The target is a cupin domain-containing protein from Bacteroidota: MTMQRKLVHILFLLIISMNANAQQAVARKDLLAVTFDSRAVDNVQAKEITMGAAQRAPLHRHPCPVVGYITEGTLIYQIQGQPAQTLNKGDAFYEPAETEIARFDNASASAPLKFIVFYLSTGEQPLIEILTKASNK

The starting binder is a 78-residue miniprotein: SRDRVRLRLDGDFDNADELLAWLDSVDQFDPDGEAFDPEGGERIIELLEEAIETADDEDRPKLEEQLRRRRERLAASQ

Predicted complex (target, then binder):
Amino acid sequence: MTMQRKLVHILFLLIISMNANAQQAVARKDLLAVTFDSRAVDNVQAKEITMGAAQRAPLHRHPCPVVGYITEGTLIYQIQGQPAQTLNKGDAFYEPAETEIARFDNASASAPLKFIVFYLSTGEQPLIEILTKASNK
Amino acid sequence: SRDRVRLRLDGDFDNADELLAWLDSVDQFDPDGEAFDPEGGERIIELLEEAIETADDEDRPKLEEQLRRRRERLAASQ
């Protein structure tokens, strides 16, 4: 083994060792950061929801803040009056309290959409209000 | 009442097709009828009865089936 080959092997071993040490650190990835007006929260309810291919939610509003995380598939998400967003597996989302949600649709005609939602609720209030039409103002 | 879902009838329906589409969406979203609001349920029945009076032949059977379902849900809630 020539001197040059010995140096290459030594460098390769050092790179592997450095990478192993770096992988011991706790990794953090920011998914969502939102602020909203101060409010009481005395219960949290979590649901895993599956929407079948091409399914759409009706126009709705939540009395409480809702945060969620997509575990499978693709969501078309639109707050009334704002541009639609396309969200995928690994994305978090926020549905603000008392805000009309114009679209909450499975974007796929062939695959399911799955997500977990957390309702940050107070007392006896409903979690969802299904609406007939967007507000006319 | 109050289950997890509430129906809000804050707007009018422009025609029978819009009402039917909305009711179909509610049924898909809440298939077990867990959303209960007697005042909302009575209002839906009134809207269906009104729509049936002027319905064409294509819409009338669909409206009548929805009316039957809504009356059954209201009766079961009492």

The site centers on the target's strand Ile128–Glu129–Ile130, flanked by loop residues Pro126, Leu127 and Leu131 to Lys133. Nearby lie Gln45, Lys47, Ile49 and Met51 on strands, and Gln55 to Pro58 and Arg61 in loops. The binder pairs its first strand with the central one through backbone hydrogen bonds, while its first helix contributes Trp22 and Phe29. Every structure and binding change here is a computational prediction, not an observation.

Each design edits the parent sequence, the best so far, and is compared with it. What happens with isoleucine in place of Arg4, glutamine in place of Arg6 and arginine in place of Phe29? Predicted affinity is far lower, and no reliable pose emerges. The binder's arginines had paired their backbones with the target's Leu127, Ile128 and Ile130, and Arg6 formed a salt bridge with Glu129. Phe29 lay against the target's Pro58, Ile128 and Ile130, a nonpolar patch that probably suits a charge poorly, though no edit is isolated.

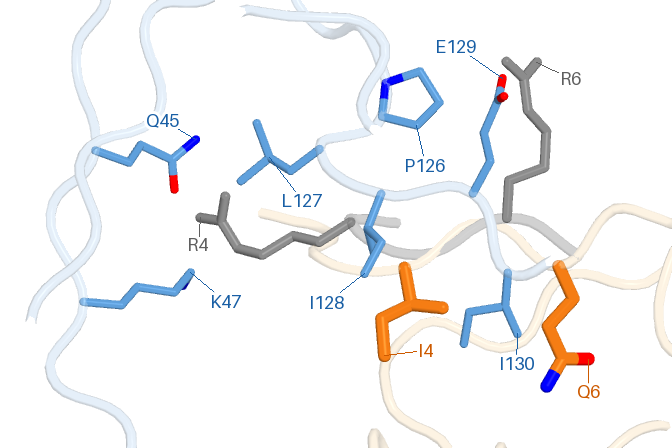
Isoleucine at 4 and glutamine at 6 near the target's Pro126 to Ile130, with old side chains gray, new ones orange and target residues blue. Here and below, any dashes link polar atoms that lie close in one sampled model; only those that persist from model to model count as bonds in the text.

What about lysine in place of Arg4 and proline in place of Glu18? The pair is predicted to be deleterious, and the binder's placement is uncertain. Lysine keeps the charge of the loop residue beside the target's Leu127. Glu18 only grazed the target's Lys133, but it sits in the first helix, which proline could distort.

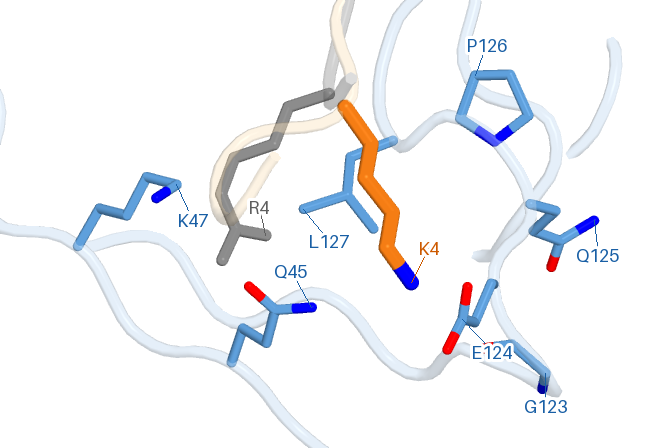
Lysine at 4 with the target's Gln45, Lys47 and Gly123 to Leu127.

And tryptophan in place of Glu18, alone? This design is predicted to bind worse, again without a dependable pose. Losing an acid near the target's Lys133 may matter, but so faint an original contact explains little.

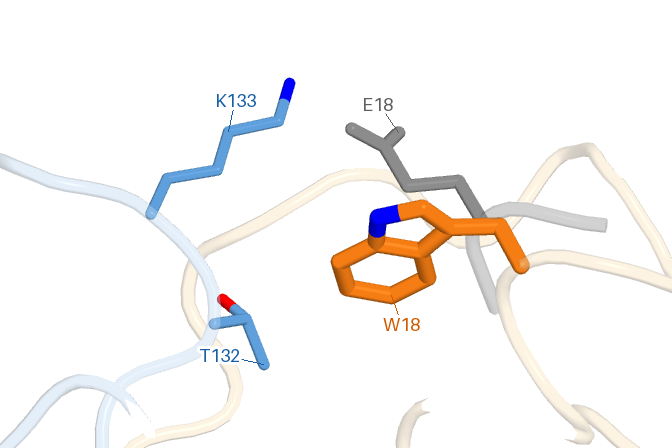
Tryptophan at 18 with the target's Thr132 and Lys133.

How does the binder fare with glutamate in place of Asp12 and arginine in place of Phe13? Predicted affinity is lower, and the complex cannot be modelled with confidence. In this binder loop, Asp12 made a backbone hydrogen bond to the target's Lys133 and Phe13 rested on Thr132. Arginine trades that ring for a positive charge near a lysine, a plausible cost.

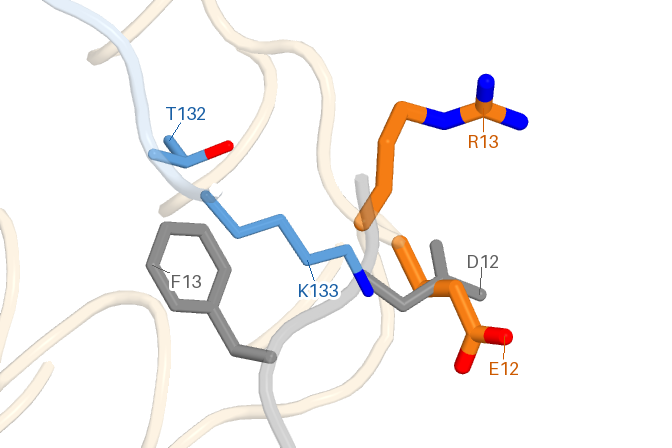
Glutamate at 12 and arginine at 13 with the target's Thr132 and Lys133.

What does tyrosine in place of Trp22 do? It is predicted to be deleterious, leaving the pose unsettled. From the first helix, Trp22 covered the target's Leu131 and Thr132 and hydrogen-bonded to the Leu131 backbone. Tyrosine's smaller ring and differently placed donor probably cannot do both jobs.

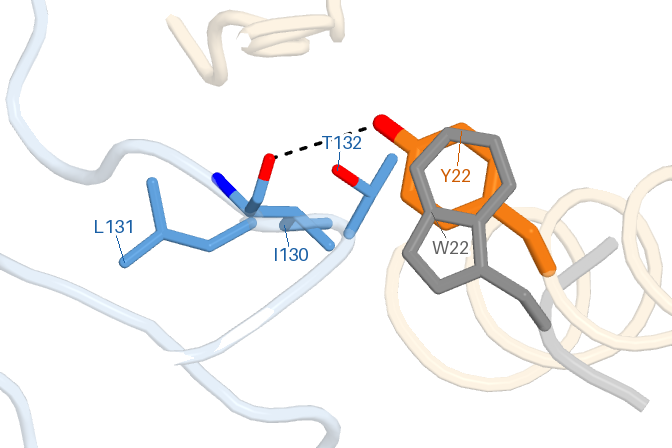
Tyrosine at 22 with the target's Ile130, Leu131 and Thr132.

What follows from phenylalanine in place of Asp3, glutamine in place of Arg4 and leucine in place of Asp30? Predicted affinity is higher, and this becomes the parent sequence. All three sit in binder loops. Gln4 keeps the backbone pairing and adds hydrogen bonds to the target's Gln45 and Lys47; a neutral amide plausibly suits that lysine better than arginine does. Where the aspartates had no lasting contact, Leu30 settles on the target's Ile130 and Phe3 brushes Pro126. The credit cannot be divided.

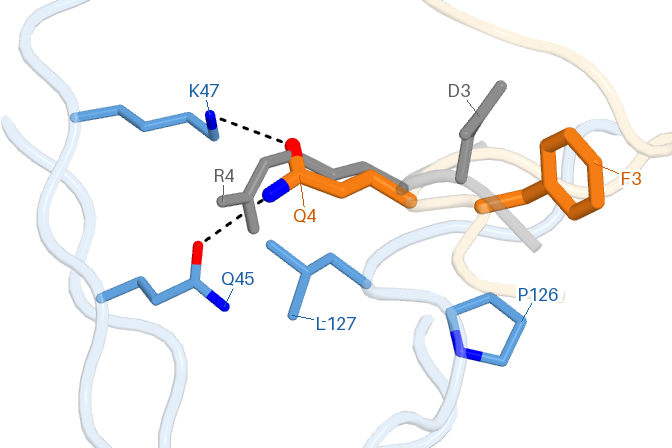
Glutamine at 4 and phenylalanine at 3 with the target's Gln45, Lys47, Pro126 and Leu127.

What if aspartate goes in place of each of Arg2, Gln4 and Trp22? The design is predicted to bind worse. Asp4 gains a salt bridge with the target's Lys47 but gives up glutamine's hydrogen bonds. Asp2 puts like charge beside the target's Glu124, which Arg2 had touched. Asp22 keeps Thr132 and bonds to the Lys133 backbone, yet leaves the target's Ile130 and Leu131. The new bridge apparently cannot repay these costs.

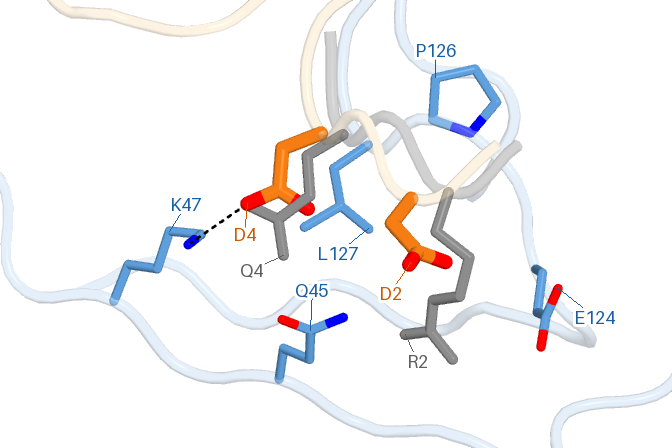
Aspartates at 4 and 2 with the target's Gln45, Lys47, Glu124, Pro126 and Leu127.

How do proline in place of Val5 and threonine in place of Leu7 affect things? Together they are predicted to be deleterious. Both old strand residues touched the target's Ile130, and Val5 also met Ile128; neither replacement holds a contact. The binder's Gln4 loses its hydrogen bonds to Gln45, Lys47 and Leu127 too. Proline lacks a backbone NH and fits strands poorly, so it may disturb the pairing.

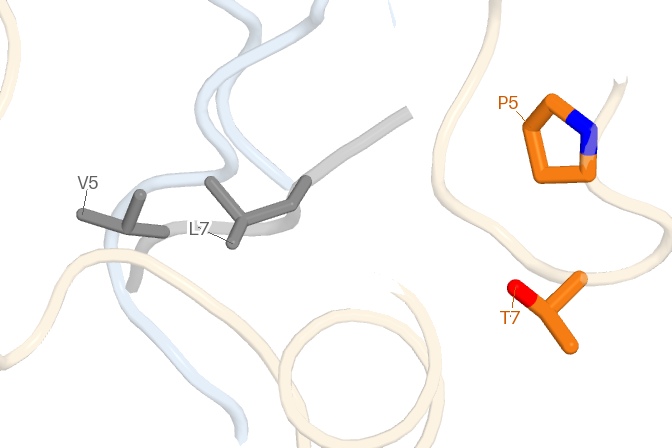
Proline at 5 and threonine at 7, with the old binder overlaid on the new pose and no target residue near enough to show.

And threonine in place of Val5, by itself? This edit is predicted to be beneficial and is carried forward. Threonine is branched like valine, favors strands and touches the same target residues, Ile128 and Ile130. The binder's Arg8 even loses a backbone bond to Thr132, so the contacts do not explain the gain.

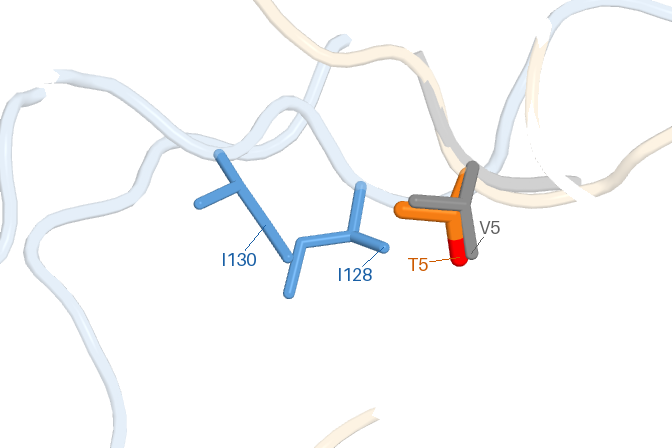
Threonine at 5 with the target's Ile128 and Ile130.

What comes of valine in place of Phe29? Predicted affinity is lower. Valine touches the target's Ala57 and Pro58 but no longer reaches Ile128 or Ile130, and the binder's Leu30 also leaves Ile130. Although Arg6 picks up its salt bridge with the target's Glu129, valine seems too small for this patch.

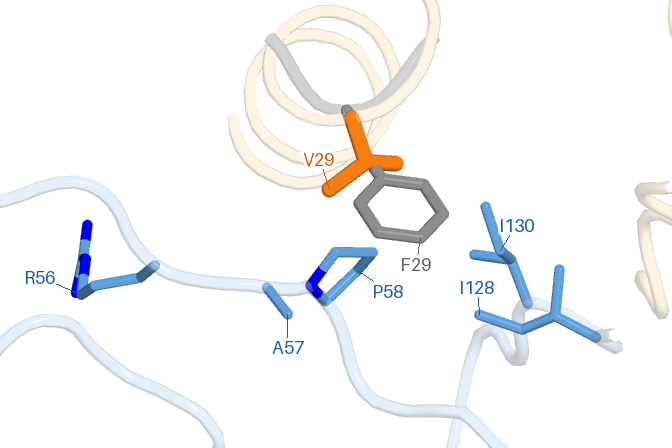
Valine at 29 with the target's Arg56 to Pro58, Ile128 and Ile130.

What about asparagine in place of Arg8, valine in place of Asp14 and tyrosine in place of Leu30? The combination is predicted to bind worse. On the strand, Asn8 escapes the like charge of the target's Arg61 and exchanges a salt bridge to Glu129 for a hydrogen bond. Val14 forfeits the loop's salt bridge with the target's Lys133. Tyr30 covers the target's Ile128 and Ile130 while the binder's Phe29 shifts off them toward Met51, perhaps crowded out. Any of these could contribute.

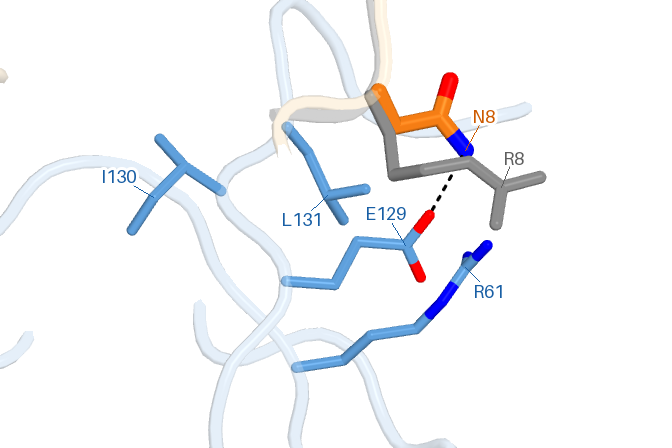
Asparagine at 8 with the target's Arg61 and Glu129 to Leu131.

What is the effect of glutamine in place of Arg6, histidine in place of Phe13 and threonine in place of Ser25? It is predicted to be deleterious. Gln6 loses arginine's contact with the target's Pro126 and its backbone pairing with Ile128 and Ile130, while His13 leaves Thr132. In the helix, Thr25 meets the target's Pro58 more fully than serine did, but Trp22 stops packing against Leu131. The binder appears to have shifted.

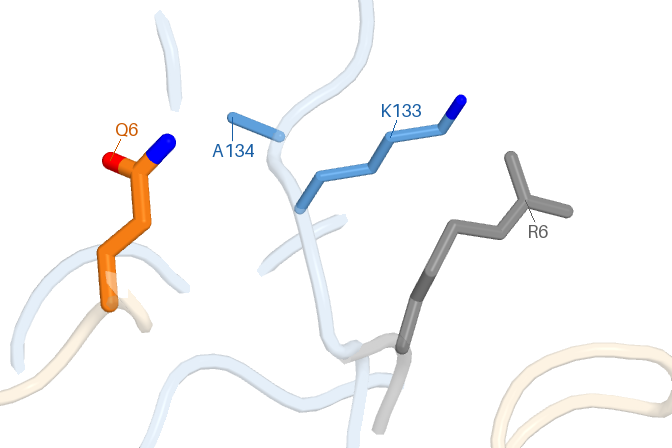
Glutamine at 6 with the target's Lys133 and Ala134, the old binder overlaid on the new pose.

How does tryptophan in place of Phe29 perform? It is predicted to bind better and joins the parent sequence. The larger ring keeps the target's Pro58 and exchanges Ile128 and Ile130 for Met51 and Ala57. Valine also left those isoleucines, so the difference probably lies in how much nonpolar surface tryptophan covers.

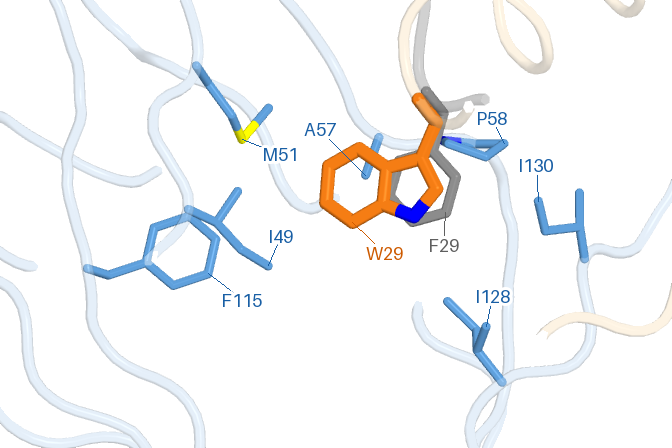
Tryptophan at 29 among the target's Ile49, Met51, Ala57, Pro58, Phe115, Ile128 and Ile130.

What happens with tyrosine in place of Gln4, valine in place of Leu7 and histidine in place of Phe13? Predicted affinity is much lower. Tyr4 rests on the target's Pro126, abandoning the hydrogen bonds to Gln45 and Lys47 and the pairing with Leu127 and Ile128. The shorter Val7 scarcely reaches the target's Ile130, while His13 retains Thr132. The losses along the strand are the likeliest cause.

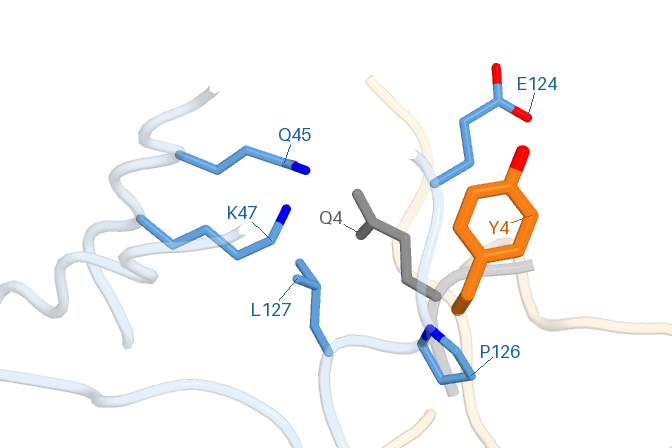
Tyrosine at 4 with the target's Gln45, Lys47, Glu124, Pro126 and Leu127.

And valine in place of Arg8 with glutamate in place of Gly11? The pair is predicted to be beneficial, and both edits are kept. Val8 preserves the packing on the target's Glu129 and Leu131 and the backbone bond to Ile130, without a positive charge beside Arg61. The binder's Arg6 now bridges to Glu129, though it comes near Arg61 itself. Glu11 loses glycine's backbone bond to the target's Thr132 and only skims it and Lys133. Valine's fit is an appealing explanation, but it is not tested alone.

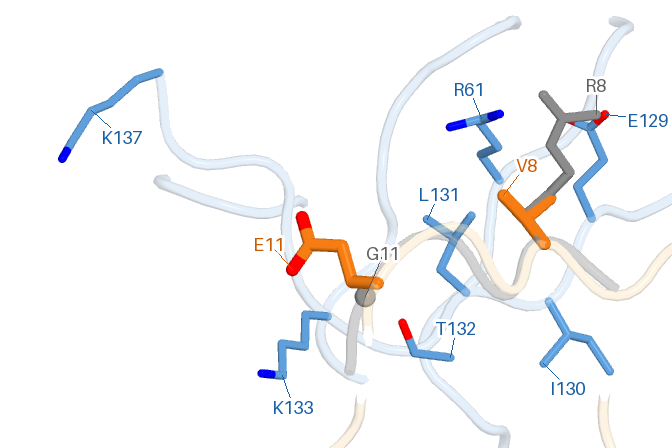
Valine at 8 and glutamate at 11 with the target's Arg61, Glu129 to Lys133 and Lys137.

What does alanine in place of Glu72 change? It is predicted to be neutral, so the parent sequence stands. Neither residue at this third-helix position engages the target.

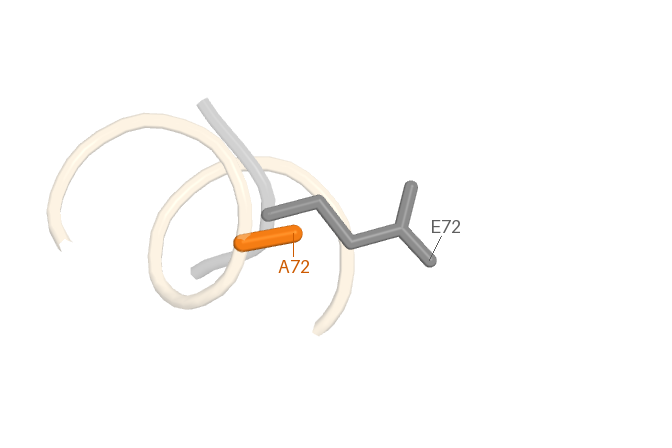
Alanine at 72, with no target residue near enough to show.

What about phenylalanine in place of Leu7, arginine in place of Val8 and glutamate in place of Asp12? This design is predicted to bind far worse. Arg8 forms a salt bridge with the target's Glu129 but again faces Arg61. Phe7 still touches the target's Ile130, though its bulk may fit poorly, and Glu12 loses the backbone bond to Lys133.

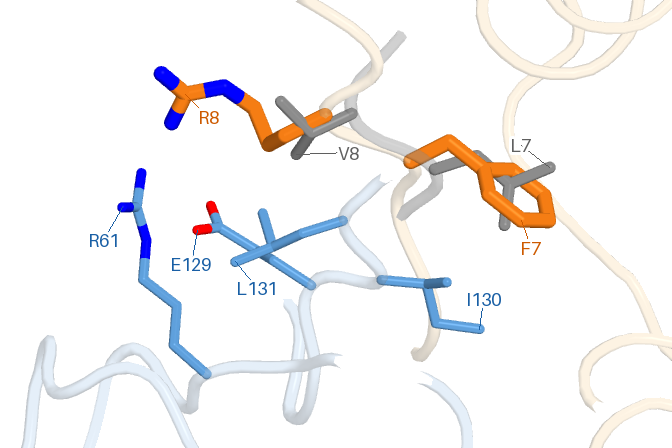
Arginine at 8 and phenylalanine at 7 with the target's Arg61 and Glu129 to Leu131.

And glutamate in place of Asp12, on its own? Predicted affinity is about the same, and the edit is not kept. The backbone bond to the target's Lys133 fades to a passing touch, so it seems dispensable. The earlier losses involving Glu12 therefore point toward its companions: Arg13 in one design, Phe7 or Arg8 in the other.

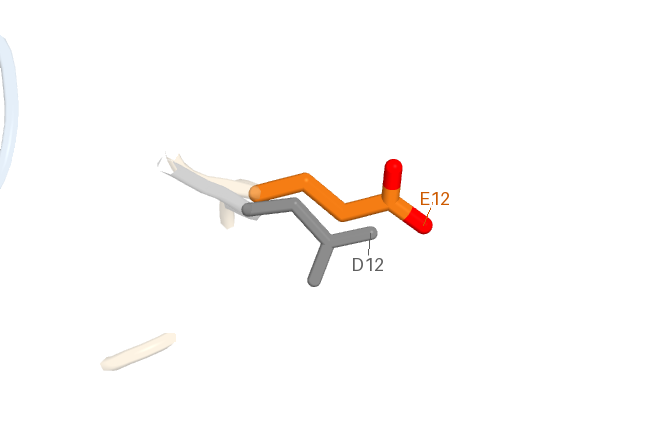
Glutamate at 12, with no target residue within drawing range.

What results from tryptophan in place of Arg70? The edit is predicted to be neutral and is left behind. This third-helix position makes no lasting target contact either way. Elsewhere, the binder's Trp29 gains the target's Ile128 while Leu30 loses Ile130.

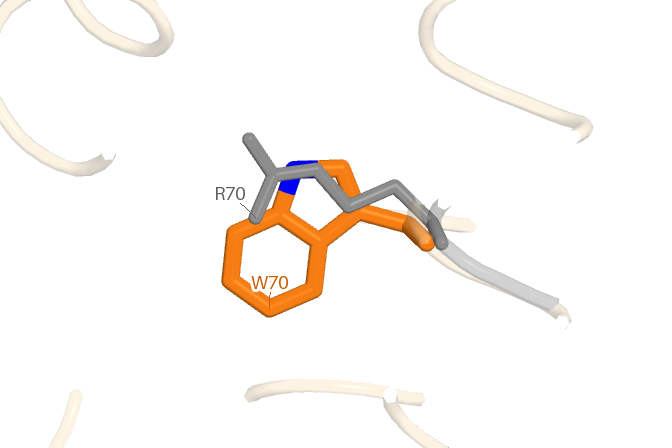
Tryptophan at 70, with no target residue close by to draw.

The best design carries Phe3, Gln4, Thr5, Val8, Glu11, Trp29 and Leu30. It has a confidently modelled interface and is predicted to bind far better than the start: SRFQTRLVLDEDFDNADELLAWLDSVDQWLPDGEAFDPEGGERIIELLEEAIETADDEDRPKLEEQLRRRRERLAASQ

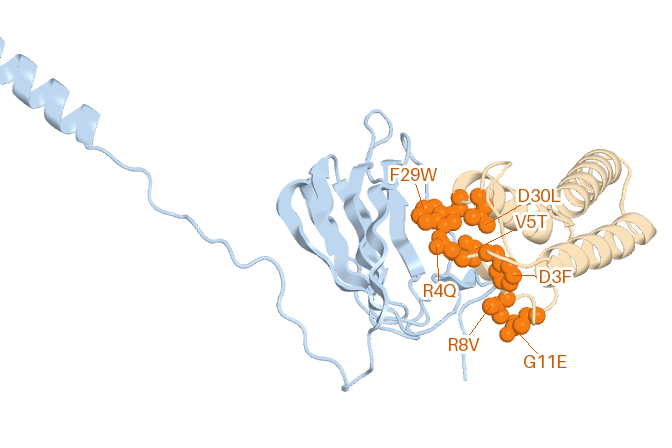
The final complex, target pale blue and binder pale orange, with side chains that differ from the start as orange spheres.

What, then, does this target want? The predictions favor a binder strand paired with the target's Leu127 to Ile130. Along it they favor glutamine at 4 for Gln45 and Lys47, threonine at 5 and leucine at 7 over Ile130, arginine at 6 for Glu129, and uncharged valine at 8 near Arg61. Beside the strand, they favor tryptophan at 22 against Ile130 to Thr132, tryptophan at 29 over Met51, Ala57 and Pro58, and leucine at 30 on Ile130. The loop keeps phenylalanine at 13 on Thr132 and aspartate at 14 opposite Lys133. The clearest predicted penalties come from shrinking position 22 or 29 and from tryptophan at 18. Proline in the strand and arginine at 8, 13 or 29 also look unfavorable, though that evidence comes from combined edits.